The target is an RNA polymerase sigma factor 70 region 4 type 2 domain-containing protein from Tsukamurella.

Target sequence: MIDSDAGPRRGRGSAVDRLPDELRIVLVLRILQGRSVADCAEVLLMTEDQVRLVQHRALSVLRAHLATP

Starting minibinder sequence: EEEEEEDEEEIFFLATVLGIEDGDYPPEQIPSFLSPDLIRRFPKNLKSLLSFLERRRRRASSSRQRIIDVLIKYLSEFRSE

Structure prediction before any mutation:
């Protein structure tokens, strides 16, 4: 049963919707699931350096969102 | 307290400190990612982040503890003026 009435969830209309799926999935694995860089690399079929680069890019996008009042 | 999902700022802060802890960024770059203005805009995230880091420090290797201590020292300067 889903009681999802936290208000409209359609995109906040800007940069959050611009995250490519590959950027979002790295944040999900690392932050929400607590996986290591090595685990993420194995799951995503990437090198550990690529995972770090993707994470860095995702952080840059999020920082820009937060810097825009 | 159960709103663990979509806090963009929480995800940003956690991902940033984990990236620094993993050695992806040198500690000199901490102010570039965690600027004072940004930290001061989200004071509840600051408290949560410090608690998270203290818990991680307990289980961390010695090398990770050194990085975590740098993060704690930097963030603690904003906890109370």
């Amino acid at each position: 049963m889903i009681d999802s009435d936290a208000g409209p969830r359609r995109g906040r209309g800007s940069a959050v919707d611009r995250l490519p799926d590959e950027l979002r999935i790295v944040l999900v694995l690392r932050i929400l699931q607590g996986r290591s860089v090595a685990d993420c690399a194995e799951v995503l079929l990437m090198t550990e350096d690529q995972v770090r680069l993707v994470q860095h890019r995702a952080l840059s996008v999020l920082r820009a969102h937060l810097a825009t009042p | 307290e159960e709103e663990e999902e979509e806090d963009e700022e929480e995800i940003f802060f956690l991902a940033t400190v984990l990236g620094i802890e993993d050695g992806d960024y040198p500690p000199e770059q901490i102010p570039s990612f965690l600027s004072p203005d940004l930290i001061r805009r989200f004071p509840k995230n600051l408290k949560s982040l410090l608690s998270f880091l203290e818990r991680r420090r307990r289980r961390a290797s010695s090398s990770r503890q050194r990085i975590i201590d740098v993060l704690i020292k930097y963030l603690s300067e904003f906890r109370s003026e």

All structures and binding outcomes described here are computed predictions, and none has been measured in an experiment.

Once the variant carrying E8Q and E9Y is considered, binding is expected to decrease relative to the reference, meaning the best design so far, here the starting sequence. In the binder's first helix, Glu8 lies against target Leu62 and hydrogen bonds to target His65, while Glu9 rests on target Leu66. The variant cannot be placed reliably on the target, and the loss cannot be assigned to either mutation alone. Both glutamates stay.

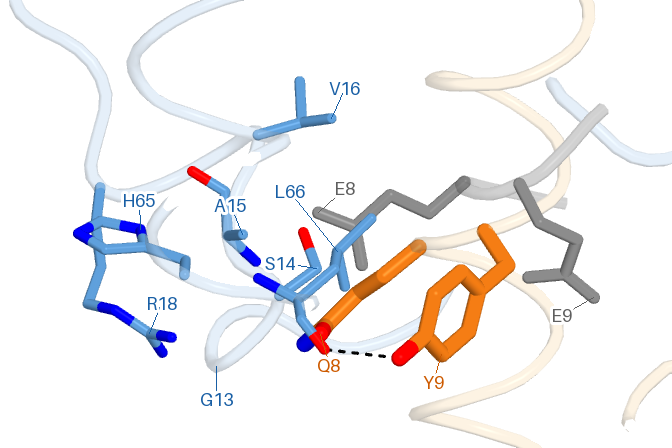
E8Q and E9Y, with old side chains in gray, new ones in orange and target residues in blue, including Ser14, Ala15, Val16, His65 and Leu66. In every panel, a dashed line is a polar contact in that particular model; the text goes by what most predictions agree on, which may be fewer bonds.

If R41Y is applied to the binder, predicted binding goes down. Arg41, in the binder's third helix, donates a hydrogen bond to the backbone of target Leu66. The variant's binding geometry is uncertain, but a rigid tyrosine is probably a poor substitute for the long, flexible donor of arginine. The reference is unchanged.

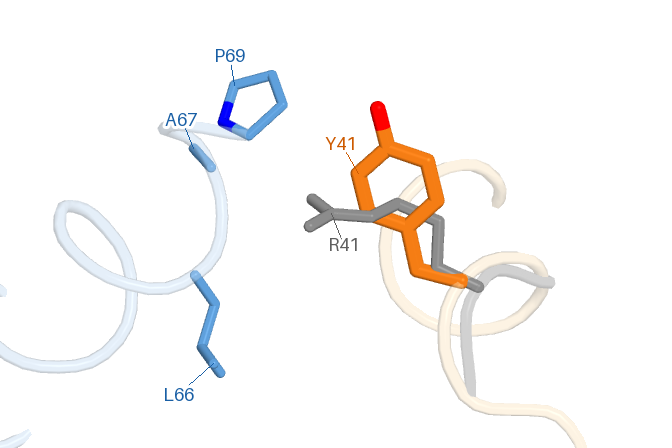
R41Y, laid onto the earlier design's pose, with target Leu66, Ala67 and Pro69.

Consider L14I together with Y25M, a pair that is predicted to worsen binding. Leu14 in the binder's first helix contacts target Ile31, and Tyr25 in the following loop lies against target His56 and Leu59, hydrogen bonding to the histidine. Methionine has neither the ring nor the hydroxyl, and isoleucine suits a helix less well than leucine. Either could matter, but the variant gives no dependable structure to examine, and it is set aside.

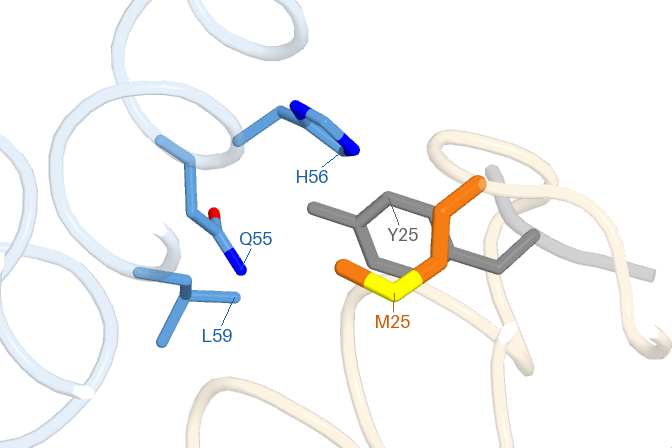
Y25M with target Gln55, His56 and Leu59.

The F12L variant is set against the reference, and its computed binding is found to be inferior. Phe12, in the binder's first helix, sits in a patch formed by target Leu59, Leu62, Arg63 and Leu66. With leucine, no clear binding mode emerges. The smaller side chain plausibly covers this largely hydrophobic surface less well, and phenylalanine is retained.

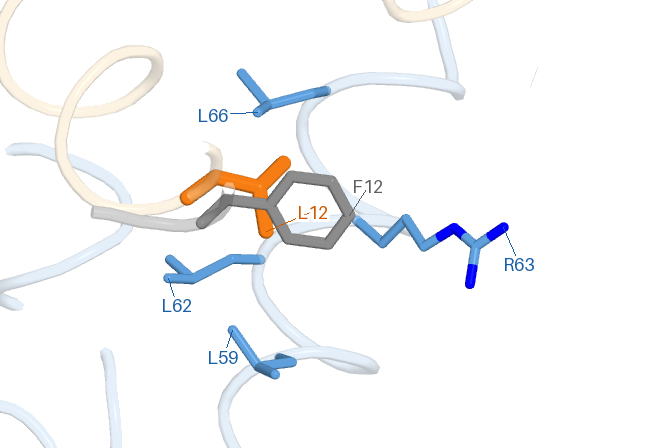
F12L with target Leu59, Leu62, Arg63 and Leu66.

Modeling suggests that, upon L14W and R41P, the binder loses affinity for the target. Tryptophan adds considerable bulk where binder Leu14 meets target Ile31. Proline cannot make the hydrogen bond from binder Arg41 to target Leu66, and it tends to disrupt helices. The modeled complex is too uncertain to distinguish these explanations, and neither mutation is kept.

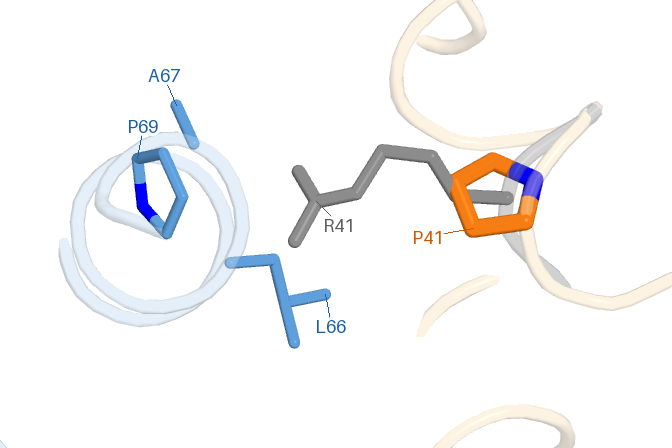
R41P, laid onto the earlier design's pose, with target Leu66, Ala67 and Pro69.

Introducing F33L is predicted to raise binding to the target. Phe33, in the binder's second helix, presses against target Arg63, whereas leucine only grazes it. A reduced contact does not itself explain the gain, although the smaller side chain may let the binder settle differently. This variant becomes the reference.

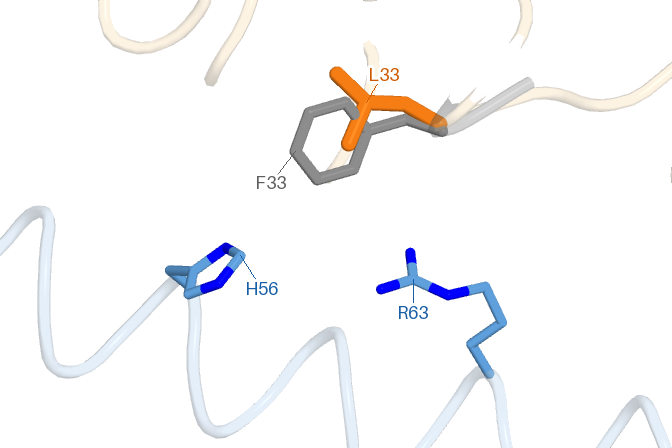
F33L with target His56 and Arg63.

With the I11V variant, binding is expected to stay level with the reference. In that design, Ile11 of the binder's first helix leans on target Val16, while the valine that replaces it meets target Leu27. One hydrophobic contact appears to be traded for another of similar worth, and Ile11 remains.

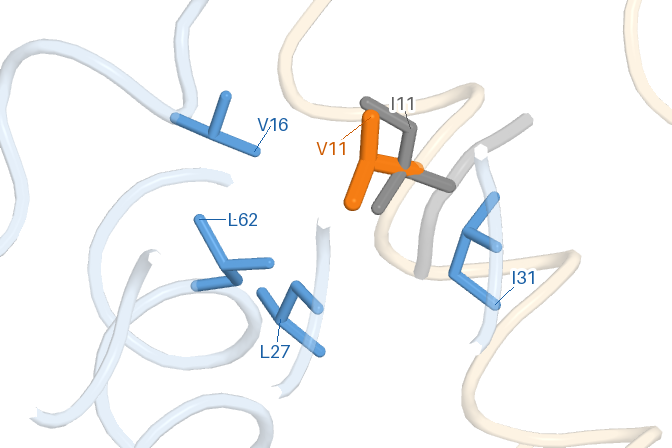
I11V with target Val16, Leu27, Ile31 and Leu62.

If E8D is applied to the binder, predicted binding goes up sharply. In the current reference, binder Glu8 only brushes target Ala15, His65 and Leu66. Aspartate nestles against target Gly13 and Ala15 and hydrogen bonds to the backbone of target Ser14, Ala15 and Val16.

These target residues lie where a loop enters a helix, a place where backbone NH groups commonly lack partners and welcome a carboxylate. Since the charge is unchanged, the gain most likely comes from geometry, with the shorter side chain holding its carboxylate in position to cap the helix. Asp8 joins Leu33 in the reference.

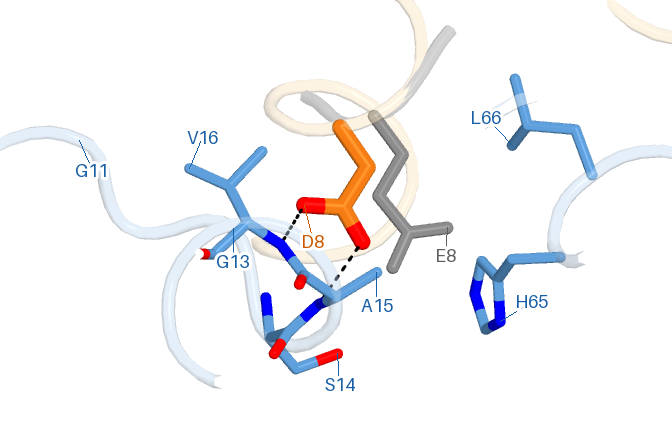
E8D with target residues including Gly13, Ser14, Ala15, Val16, His65 and Leu66.

Consider G19A, which is expected to weaken binding. Gly19 in the binder's first helix makes only marginal contact with target Gln55, and alanine is similarly marginal against target Gln55 and Leu59. The contacts offer no clear cause, though the added methyl group may hinder close approach of the helices. Glycine stays.

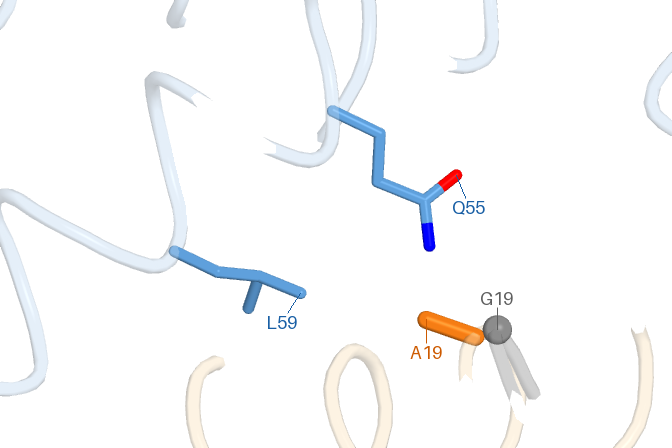
G19A with target Gln55 and Leu59.

Set against the reference, the D8V variant proves far inferior in predicted binding. Valine has no side-chain oxygen to accept the hydrogen bonds that binder Asp8 receives from the backbone of target Ser14, Ala15 and Val16, and the variant finds no well-defined position on the target. This supports the view that those bonds anchor the binder, and Asp8 is kept.

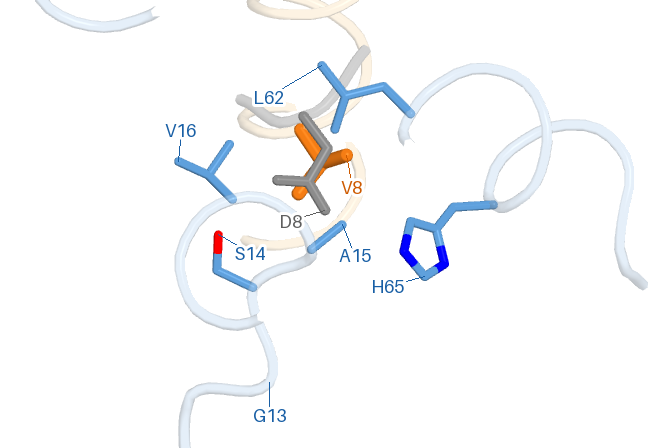
D8V with target Gly13, Ser14, Ala15, Val16, Leu62 and His65.

Modeling suggests that, upon G19V, the binder loses a great deal of affinity. A branched side chain now replaces the glycine that skims target Gln55, and no trustworthy arrangement of the complex results. Since alanine is unfavorable and valine more so, binder position 19 seems to have little room for a side chain. The reference keeps Gly19.

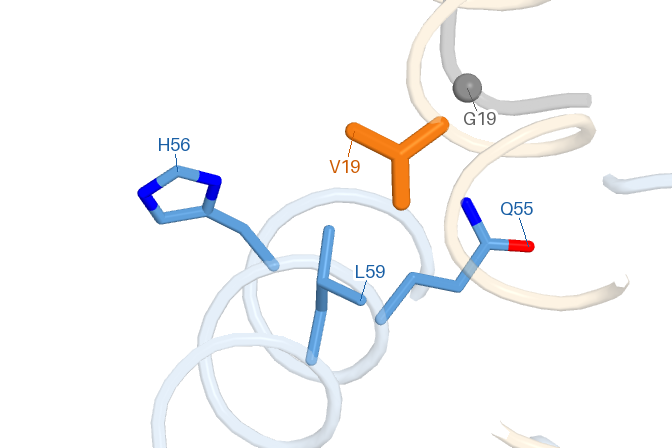
G19V with target Gln55, His56 and Leu59.

Introducing E9V is predicted to raise binding greatly. Both glutamate and valine at binder position 9 rest on target Leu66, so the partner is the same and only the character of the contact changes. A reasonable inference is that valine gives the leucine a nonpolar neighbor and avoids the cost of partly shielding a charge from water. Val9 is carried forward.

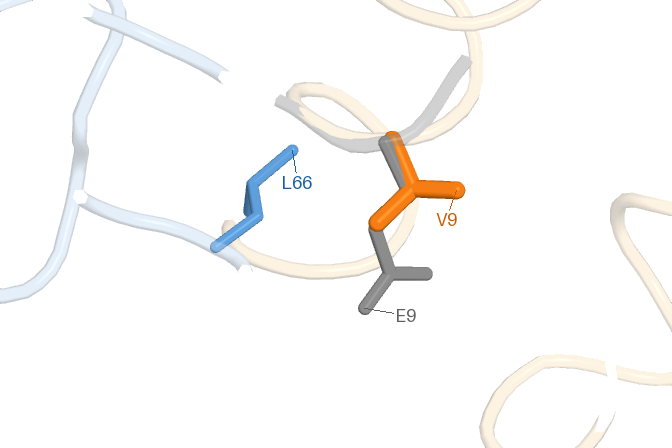
E9V with target Leu66.

Once the S32D variant is considered, binding is expected to remain about equal to that of the reference. Ser32, in the binder's second helix, scarcely reaches target Arg63, and the same is true of aspartate. The opposite charges form no salt bridge in the model, which may be why nothing is gained. Serine is retained.

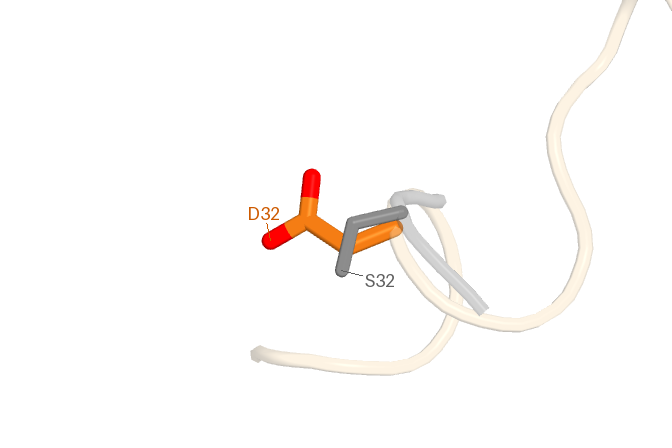
S32D, with no target residue close enough to be drawn.

If D7F and A15G are applied together, predicted binding goes up. Both lie in the binder's first helix. Asp7 has no persistent partner, whereas phenylalanine reaches the hydrophobic side chains of target Val16 and Leu32. At binder position 15, glycine gives up the packing of alanine against target Ile31 and Leu59 but keeps the backbone hydrogen bond to target Gln55.

Elsewhere, binder Glu4 gains contact with target Gly13, while binder Asp8 and Leu38 lose their packing against target Val16 and Leu66, respectively. The new aromatic contact is an attractive explanation, but glycine might also allow a closer fit, and no variant separates the two. Both mutations enter the reference.

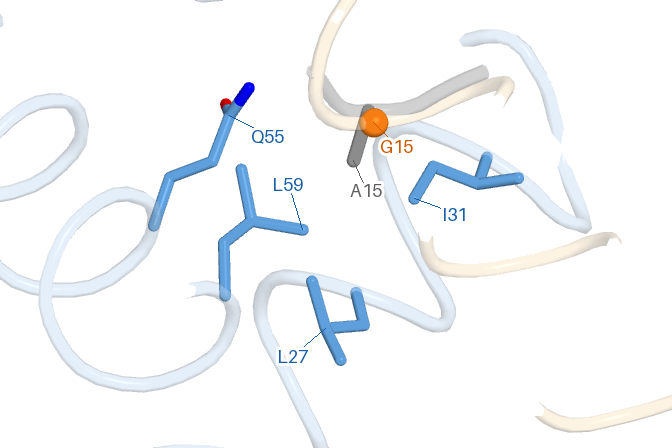
A15G with target Leu27, Ile31, Gln55 and Leu59.

Consider F12Y, which is predicted to leave binding much as it is. Tyrosine occupies the same patch of target Leu59, Leu62, Arg63 and Leu66 as phenylalanine. Binder Ile11 gains a contact with target Leu62, and binder Ser32 a backbone hydrogen bond to target Arg63, without net benefit. The site appears to accept either ring, and Phe12 stays.

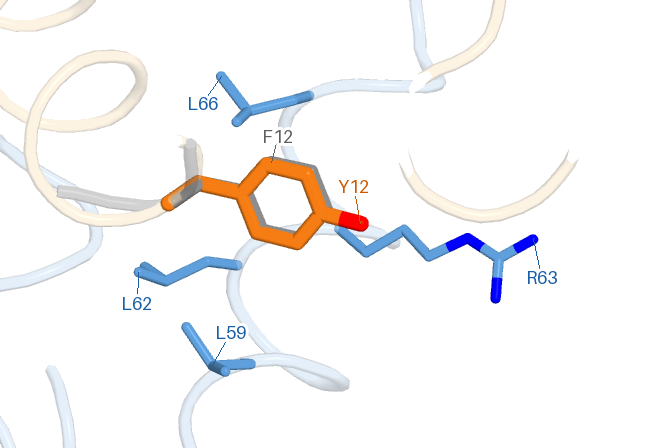
F12Y with target Leu59, Leu62, Arg63 and Leu66.

The variant with S32Y and R41I is compared with the reference, and its modeled binding is found to be weaker. Tyrosine at binder position 32, like serine, hardly engages target Arg63. Isoleucine at binder position 41 loses the hydrogen bond to the backbone of target Leu66 and makes no lasting contact, although binder Ile11 picks up target Leu62. The lost bond is a likely cause, in keeping with R41Y, but the tyrosine may contribute. Neither mutation is adopted.

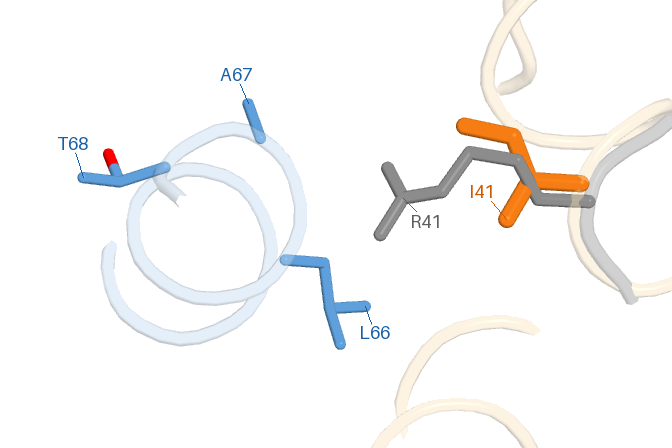
R41I with target Leu66, Ala67 and Thr68.

Modeling suggests that, upon L14M, the binder retains its affinity for the target. Methionine lies against target Ile31 just as leucine does, so a flexible hydrophobic side chain of similar size seems to serve equally well. The reference keeps Leu14.

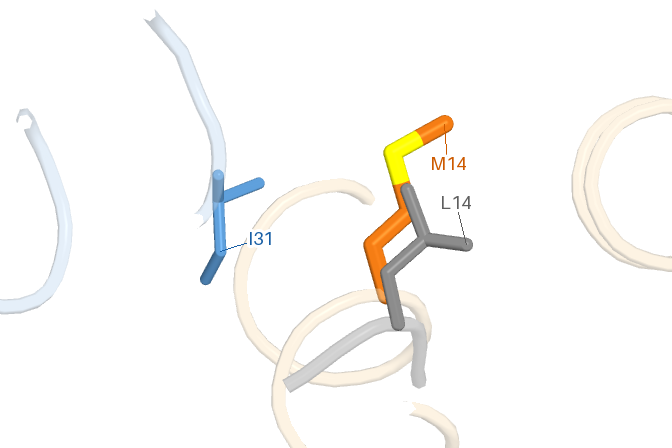
L14M with target Ile31.

Introducing F12L into the present reference is expected to lower binding, as it does in the starting design. This time leucine is seen to contact the same target residues as phenylalanine: Leu59, Leu62, Arg63 and Leu66. Binder Asp8 also gains contacts with target Leu62 and Leu66, and binder Ile11 with target Leu62. Touching the same neighbors need not mean filling the space between them, and an aromatic ring probably fills it better, consistent with the tolerance for tyrosine. Phe12 is retained.

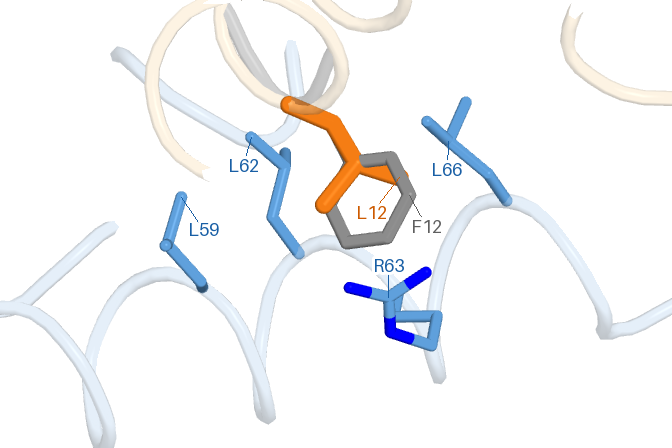
F12L with target Leu59, Leu62, Arg63 and Leu66.

With the E4D variant, binding is expected to stay level with the reference. Near the start of the binder's first helix, either acid lies against Gly13 and Ser14 of the target loop, and the variant adds a contact between binder Ile11 and target Leu62. Unlike at position 8, shortening the side chain creates no hydrogen bonds, which may explain the indifference. Glu4 stays.

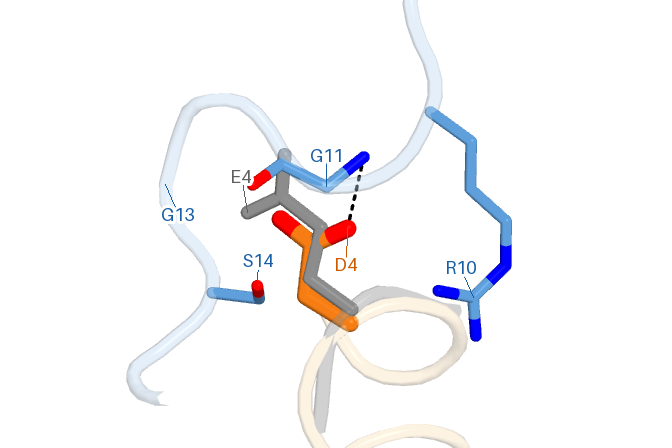
E4D with target Arg10, Gly11, Gly13 and Ser14.

The best design overall carries D7F, E8D, E9V, A15G and F33L. It is predicted to bind far better than the starting design, and its interface is modeled with confidence.

Final sequence: EEEEEEFDVEIFFLGTVLGIEDGDYPPEQIPSLLSPDLIRRFPKNLKSLLSFLERRRRRASSSRQRIIDVLIKYLSEFRSE

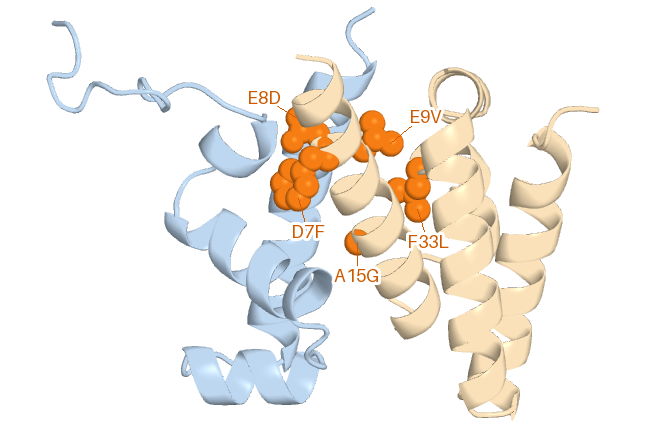
The whole final complex, with the target in pale blue, the binder in pale orange and the side chains that differ from the start as orange spheres.

Against this target, the predictions favor a binder whose first helix combines a precisely placed polar anchor with a broad hydrophobic face. The anchor is binder Asp8, which hydrogen bonds to target Ser14 and to the backbone of target Ala15 and Val16. Both the longer glutamate and the nonpolar valine fare far worse.

On the binder's hydrophobic face, the predictions favor valine over glutamate at position 9, beside target Leu66, and an aromatic ring at position 12, against target Leu59, Leu62, Arg63 and Leu66. Binder Phe7, Ile11 and Leu14 together cover target Val16, Leu27, Ile31 and Leu32. Valine at binder position 11 and methionine at 14 are tolerated where tried, while Phe7 and Gly15 are supported only as a pair.

Around this core, the favored design keeps binder Arg41 bonded to the backbone of target Leu66 and binder Tyr25 bonded to target His56, although the tyrosine is never tested alone. Salt bridges from binder Asp22 and Asp24 to target Arg30 and Arg52, respectively, are present but untested. Leucine is preferred to phenylalanine at binder position 33, for reasons the contacts leave open, and aspartate brings no advantage at positions 4 or 32. The predictions argue against replacing the binder's Asp8 or Arg41, shrinking its Phe12 to leucine, or enlarging its Gly19 by even a methyl group.